Interviewer: The target is the N-terminal part of a bacterial MaoC-like dehydratase domain-containing protein.

Target sequence: MAMVERLAAFATTAKQKDFEWDFTKGVESYETWDEIEIGASGPGMRVFEVTEDDILSFNRSCLETDPMLVDPEYAAAHGGLRQHPLFVVQVVFWCIDTGIGSWLRSPGARNPGQHIELFEPFVVGETITATITHQDKWIRRDKTYVEDEVALHNQDGVLKAVWFTRLIIPPNRAELVRYASL

Starting binder: MALADFVYDRNGEYPISSKKKEYEKADVTVYTTKDKNGNEVFAVLYKYKSEKKKTIKGFSDKEDLEDFLEEF

Predicted starting complex, target first:
């Protein structure tokens, strides 16, 4: 069975079915380093409406065996379905999609500067939005770096998480074309 | 871009495995999956017992991961 067919067999939520798994698609429309303005900020392209099925589907894709993560009937009898800690990654990538901050999704050079701070868990029924800010950019050893911040808030402005990332991105349109043709 | 590889783990194509370890000063869980090329990538969830926040940090090199784990 091809990889795409196996992915389809596990895609059980509307979001999973609508999610673009090929992170190189759309990269030609991303901001190049010379176009980035430090301090510019904008919203992610989509909102994430948190459902139990989203949480459950992610838990199962992690091949967890804990019934509090993968058995909704058991979990309901024992305090409610638990949320996998990495679920935040899916929420961020759904929200930013191909908009501002999209380089976070794109394959690039290894960057040990990525981390996520977690403040509040997601709650079923919440609507989560992302705000992306270009925090800094610089050149080092002929590579063009950007530092982005992605903040997640619910509909009441409660901060859920912040993702900090440093990325090497194409310096200009000419180099983006070369990047996209590889 | 280690953390990007943890988006739905491709619905079981590259499953996420975990290993928990409790250190004196921190609770740590290491998650492992593979990128699209089959190379191992890692995410470390950690919380220092003296702090309220939890942090997830991504690694695409096992030696970098092992170096980071020595901090605990």
């Amino acid at each position: 069975m091809a990889m795409v067919e196996r992915l389809a067999a596990f895609a059980t939520t509307a979001k999973q079915k609508d999610f673009e798994w090929d992170f190189t698609k759309g990269v030609e429309s991303y901001e190049t380093w010379d176009e980035i303005e430090i301090g510019a900020s904008g919203p992610g392209m989509r909102v994430f409406e948190v459902t139990e099925d989203d949480i459950l589907s992610f838990n199962r894709s992690c091949l967890e065996t804990d019934p509090m993560l993968v058995d909704p009937e058991y979990a309901a009898a024992h305090g409610g379905l638990r949320q996998h800690p990495l679920f935040v990654v899916q929420v961020v990538f759904w929200c930013i999609d191909t908009g501002i901050g999209s380089w976070l999704r794109s394959p690039g050079a290894r960057n040990p500067g990525q981390h996520i701070e977690l403040f509040e868990p997601f709650v079923v029924g919440e609507t989560i939005t992302a705000t992306i800010t270009h925090q800094d950019k610089w050149i080092r050893r002929d590579k063009t770096y950007v530092e982005d911040e992605v903040a997640l808030h619910n509909q009441d402005g409660v901060l859920k998480a912040v993702w900090f990332t440093r990325l090497i991105i194409p310096p200009n349109r000419a180099e983006l074309v070369r990047y996209a043709s590889l | 871009m280690a953390l990007a590889d943890f988006v739905y783990d491709r619905n079981g194509e590259y499953p996420i495995s975990s290993k928990k370890k409790e250190y004196e000063k921190a609770d740590v869980t290491v998650y492992t999956t593979k990128d699209k090329n089959g190379n191992e990538v890692f995410a470390v969830l950690y919380k220092y017992k003296s702090e309220k926040k939890k942090t997830i940090k991504g690694f695409s090199d096992k030696e970098d991961l092992e170096d980071f784990l020595e901090e605990f």

Designer: Every structure and binding outcome here is computed, not measured.

Interviewer: The first candidate gives the binder phenylalanine in place of Lys54, asparagine in place of Lys57 and tryptophan in place of Asp61. Is it going to bind worse?

Designer: Yes, it is predicted to, so the start remains the current lead. Phe54 keeps the backbone hydrogen bond to target Leu118 but stops packing against it, while Asn57 still meets target His115 and Trp61 reaches target Arg110. The lost packing may matter, but no mutation is isolated.

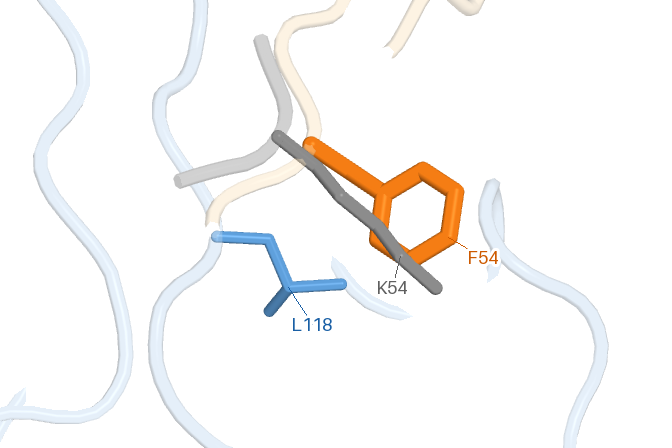
Phenylalanine in place of Lys54 beside target Leu118, with the old side chain gray, the new orange and the target blue. Here and below, any dashes link polar atoms that lie close in one sampled model; the discussion ignores those that don't recur across predictions.

Interviewer: Is glutamine in place of Ile56, with serine in place of Asp61, a downgrade?

Designer: Yes, a large predicted downgrade, with no reliable placement on the target. Binder Ile56 sits on a strand against target Leu86 and Leu118, whereas Asp61 has no stable contact. A polar amide between those leucines is the likelier problem.

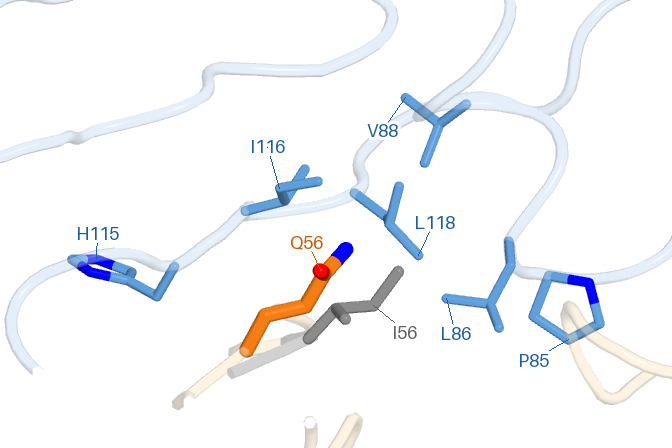
Glutamine in place of Ile56, overlaid on the earlier pose, near target Leu86, Ile116 and Leu118.

Interviewer: Tell me whether alanine in place of Arg10 and isoleucine in place of Lys53 affect binding.

Designer: They don't appear to in the prediction, so neither is kept. Arg10 only grazes target Leu7, while Ala10 meets target Phe58 and Ser61. Ile53 gives up a salt bridge to target Glu117 but adds packing against Phe119, so gains and losses may cancel.

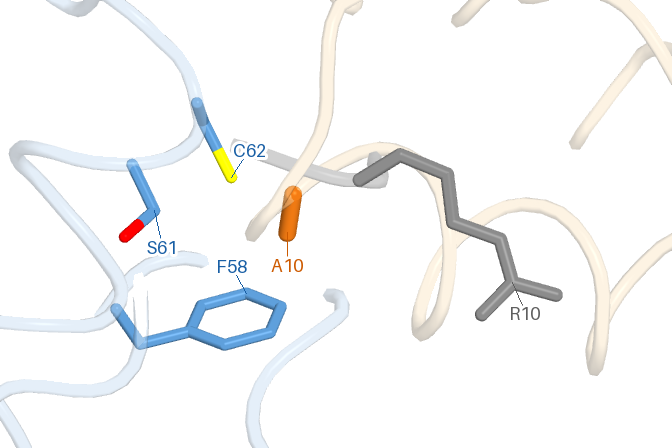
Alanine in place of Arg10 near target Phe58, Ser61 and Cys62, with the old binder overlaid on the new pose.

Interviewer: Are threonine in place of Pro15 and phenylalanine in place of Tyr31 bad news?

Designer: No, neither good nor bad as modelled, and the current lead stays. Thr15 rests on target Leu63 as proline does. Phe31 keeps target His84 and Leu86 and adds Pro85, suggesting the tyrosine hydroxyl is dispensable.

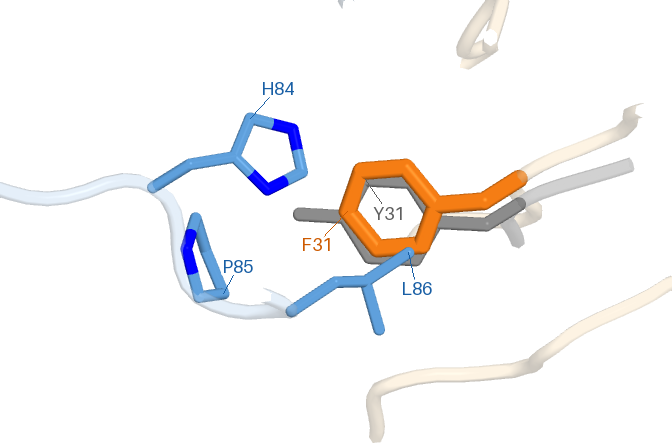
Phenylalanine in place of Tyr31 beside target His84, Pro85 and Leu86.

Interviewer: True or false: tyrosine in place of Phe6, valine in place of Ile16 and phenylalanine in place of Tyr31 leave binding about equal.

Designer: True, as computed, so none carries forward. These conservative swaps keep binder position 6 on target Leu86 and position 16 on target Cys62, while Phe31 again adds target Pro85.

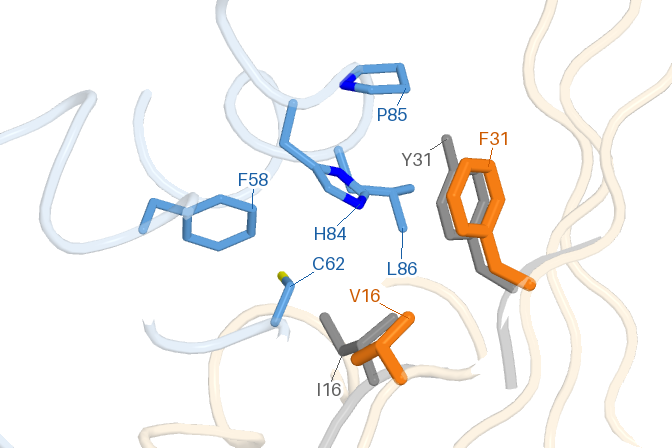
Phenylalanine in place of Tyr31 and valine in place of Ile16, near target Cys62, His84 and Leu86.

Interviewer: Will a candidate with methionine in place of Leu3 and isoleucine in place of Asp61 bind worse?

Designer: No, about equally by prediction, and it isn't kept. In the binder's first helix, methionine preserves leucine's contacts with target Gln114 and Ile116 and extends to Trp163, so either hydrophobic chain seems to fit. Ile61, like the aspartate, finds no lasting partner.

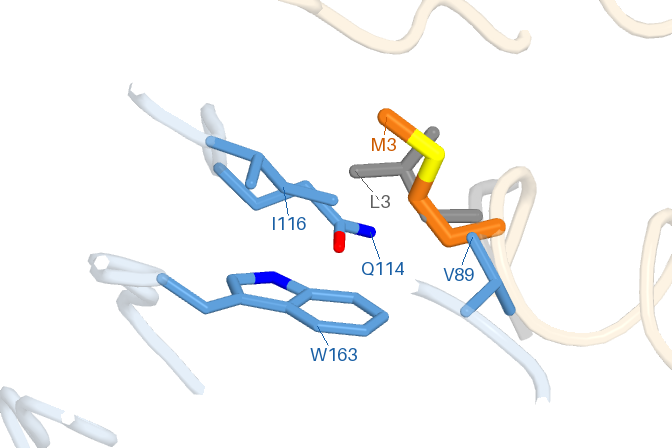
Methionine in place of Leu3 among target Val89, Gln114, Ile116 and Trp163.

Interviewer: Should alanine in place of Glu13, with valine in place of Ile16, count as a downgrade?

Designer: No, a predicted upgrade, and it becomes the current lead. Glu13 has no firm contact, but Ala13 touches target Met3, and its backbone hydrogen-bonds to target Arg6. Val16 adds a backbone hydrogen bond with target Cys62, though binder Lys53 loses its salt bridge. Valine also appears in an earlier neutral candidate, hinting at alanine or the pairing as the cause.

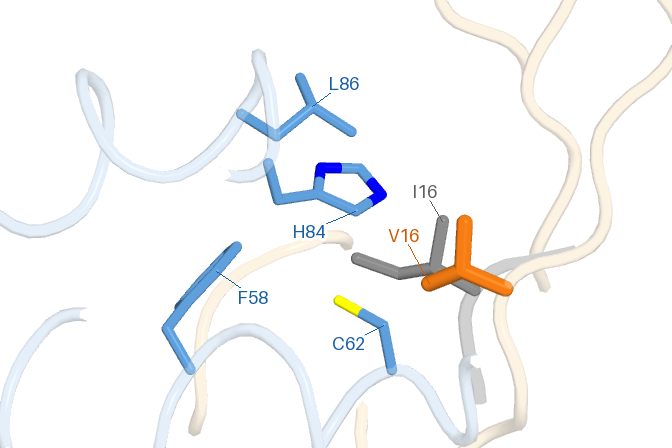
Valine in place of Ile16 near target Phe58, Cys62, His84 and Leu86.

Interviewer: Does binding change with asparagine in place of both Asp9 and Tyr14?

Designer: Predicted binding doesn't appear to, so the current lead holds. Unlike the aspartate, Asn9 lies against target Leu7 and Trp21, while Asn14 loses tyrosine's faint touch on target Arg6. The added loop contacts bring no evident benefit.

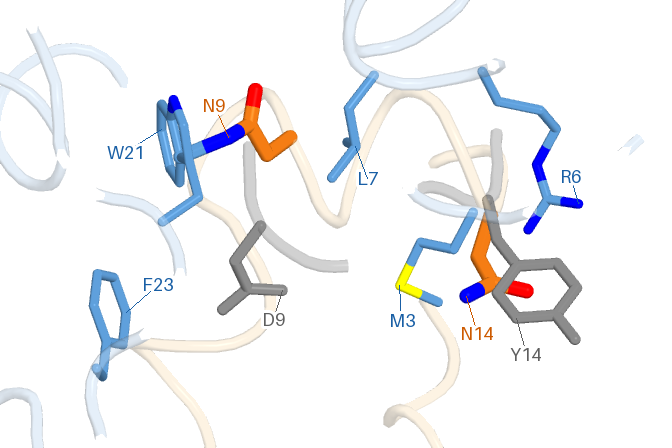
Asparagine in place of Asp9 and Tyr14, near target Arg6, Leu7 and Trp21.

Interviewer: Is it bad news to put leucine in place of Lys53 and isoleucine in place of Lys54?

Designer: No, the prediction is neutral, and both lysines stay. Position 53 still lies against target Glu117 and Phe119, and position 54 keeps its packing and backbone bond with target Leu118. Those contacts apparently need no positive charge.

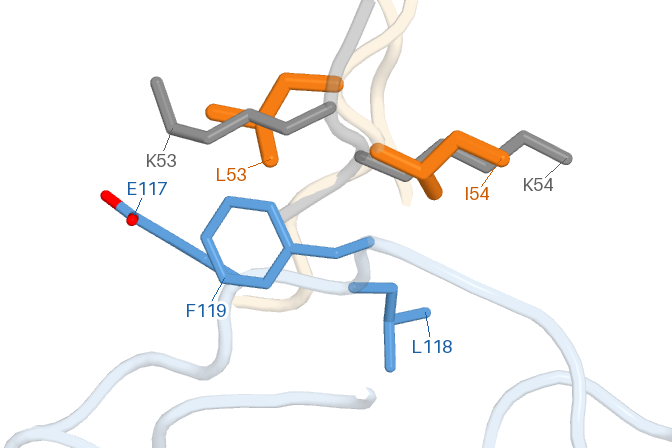
Leucine in place of Lys53 and isoleucine in place of Lys54, beside target Glu117, Leu118 and Phe119.

Interviewer: Claim: with lysine in place of Tyr8, arginine in place of Ala13 and asparagine in place of Lys25, binding is about equal. True or false?

Designer: False; it is predicted to bind better and becomes the current lead. The binder shifts, and position 8 trades target Leu7 and Phe10 for Phe58, Cys62 and a backbone hydrogen bond to Gln90, keeping Ser61. Binder Val7 and Asp9 gain target Trp21. Arg13 loses alanine's contacts and only brushes the target, and position 25 makes no steady contact. The resettled loop may explain the gain.

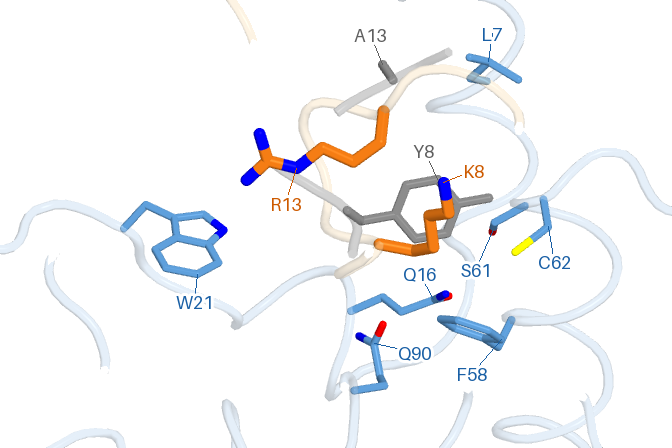
Lysine in place of Tyr8 and arginine in place of Ala13, near target Trp21, Phe58, Cys62 and Gln90.

Interviewer: Take alanine in place of both Leu3 and Pro15, and glutamate in place of Lys57. Will that bind worse?

Designer: Yes, far worse in the prediction, so it is dropped. Ala3 meets target Trp163 instead of Gln114 and Ile116, Ala15 scarcely reaches target Leu63, and the binder moves. Glu57 adds a hydrogen bond to target His115, but the lost hydrophobic bulk probably outweighs it.

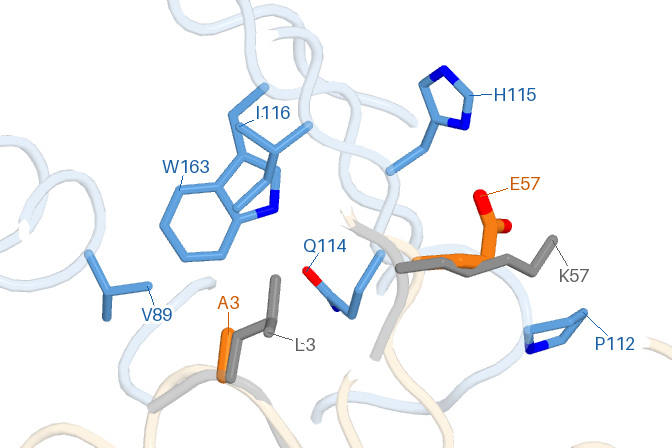
Alanine in place of Leu3 and glutamate in place of Lys57, near target Gln114, His115, Ile116 and Trp163.

Interviewer: Is alanine in place of Leu3 a downgrade when paired with threonine in place of Gly12?

Designer: Yes, a steep one as modelled. Ala3 hardly reaches target Ile116, and position 12 only skims the target before and after. The pose changes, pulling binder Val7 off target Phe19 and Lys8 off target Phe58. Both alanine candidates suggest position 3 needs bulk, though neither tests it alone.

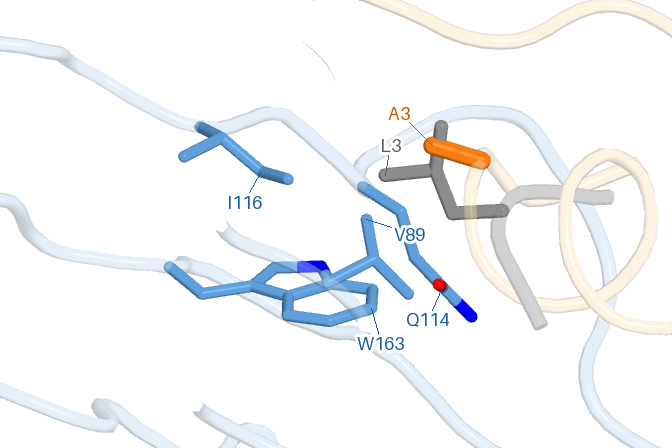
Alanine in place of Leu3 among target Val89, Gln114, Ile116 and Trp163.

Interviewer: Tell me whether leucine in place of Lys8 and threonine in place of Ile56 affect binding.

Designer: They seem to: predicted binding weakens greatly, and the current lead stands. Leu8 contacts only target Leu7, and in the shifted pose binder Val7 loses target Phe19, Trp21 and Phe93. Thr56 keeps its backbone bond to target Ile116 but leaves Leu86 and Leu118, again suggesting that a polar residue suits this spot poorly.

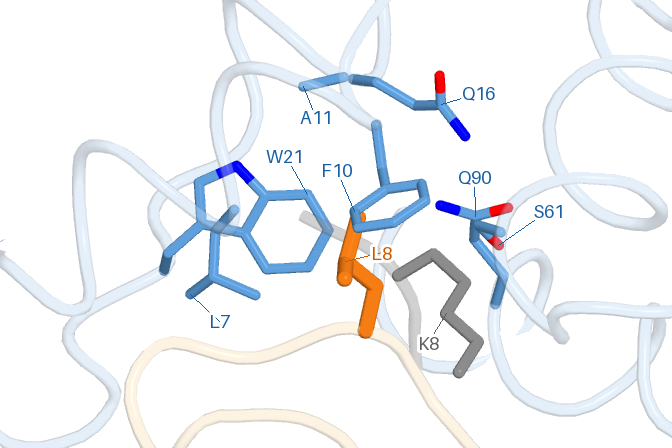
Leucine in place of Lys8 near target Leu7, Phe10, Ser61 and Gln90.

Interviewer: Would lysine in place of Arg10, with arginine in place of both Leu45 and Lys53, be bad news?

Designer: Yes, very bad news by prediction, with no trustworthy pose. In the current lead, Arg10 hydrogen-bonds to the backbone at target Gln16 and Lys17, Leu45 rests on target Pro85, and Lys53 again pairs with target Glu117. Putting a long, charged chain on the strand against Pro85 is my main suspect, as the other mutations preserve charge.

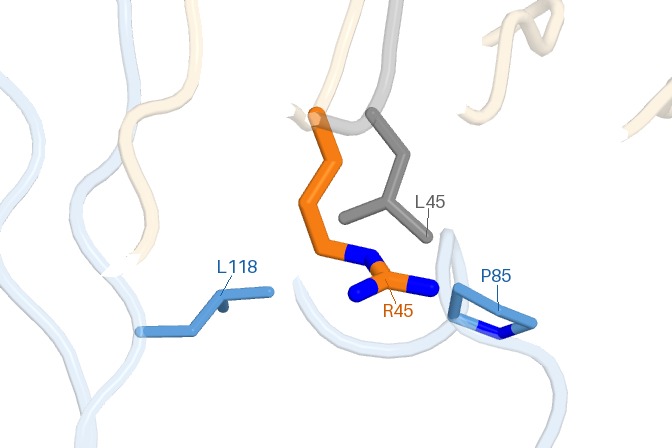
Arginine in place of Leu45, overlaid on the earlier pose, near target Pro85 and Leu118.

Interviewer: True or false: a candidate with arginine in place of Ala4 and methionine in place of Lys8 about matches the current lead.

Designer: False; its computed binding is better, and both mutations are kept. Arg4 retains alanine's contacts with target Trp21 and Phe93, reaches Pro107 and hydrogen-bonds to the backbone of Arg105. Met8 exchanges target Phe58 and Cys62 for Phe10, Ala11 and Gln16. Binder Asp9 gains a salt bridge to target Arg6, while Pro15 leaves target Leu63. Arginine's reach, methionine's flexible hydrophobic chain or both could be responsible.

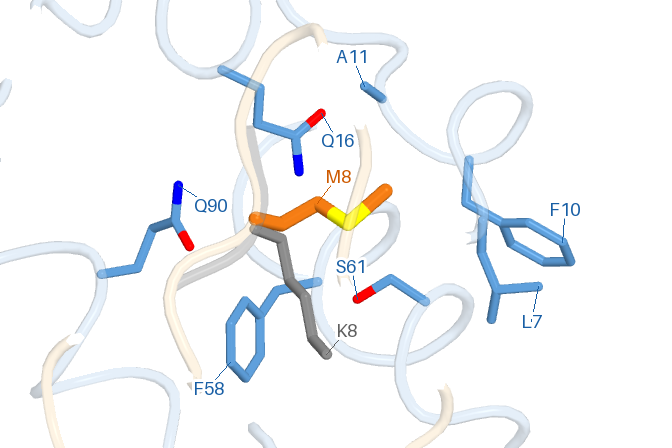
Methionine in place of Lys8 near target Phe10, Ala11, Gln16, Ser61 and Gln90.

Interviewer: Which design is best overall?

Designer: That one, predicted to bind far better than the start. It carries Arg4, Met8, Arg13, Val16 and Asn25.

Final binder: MALRDFVMDRNGRYPVSSKKKEYENADVTVYTTKDKNGNEVFAVLYKYKSEKKKTIKGFSDKEDLEDFLEEF

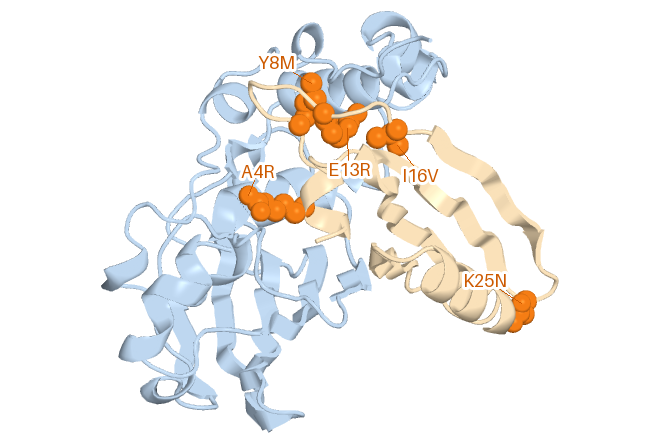
The final complex, with the target pale blue, the binder pale orange and side chains that differ from the start as orange spheres.

Interviewer: What does this target want from a binder?

Designer: The predictions favor sizeable hydrophobic side chains at three binder positions: leucine or methionine at 3 against target Ile116, leucine at 45 on target Pro85, and isoleucine at 56 between target Leu86 and Leu118. Binder positions 54, 56 and 58 pair through their backbone with the target strand from Gln114 to Leu118, and either phenylalanine or tyrosine serves at 6 and 31.

They also favor Arg4 together with Met8, Val7 against the target's aromatic residues, and a following loop that hydrogen-bonds to target Arg6, Trp21 and Ser61. The charges at binder positions 53 and 54 look optional. Judging from combined mutations, the things to avoid are alanine at 3, arginine at 45 and a polar side chain at 56.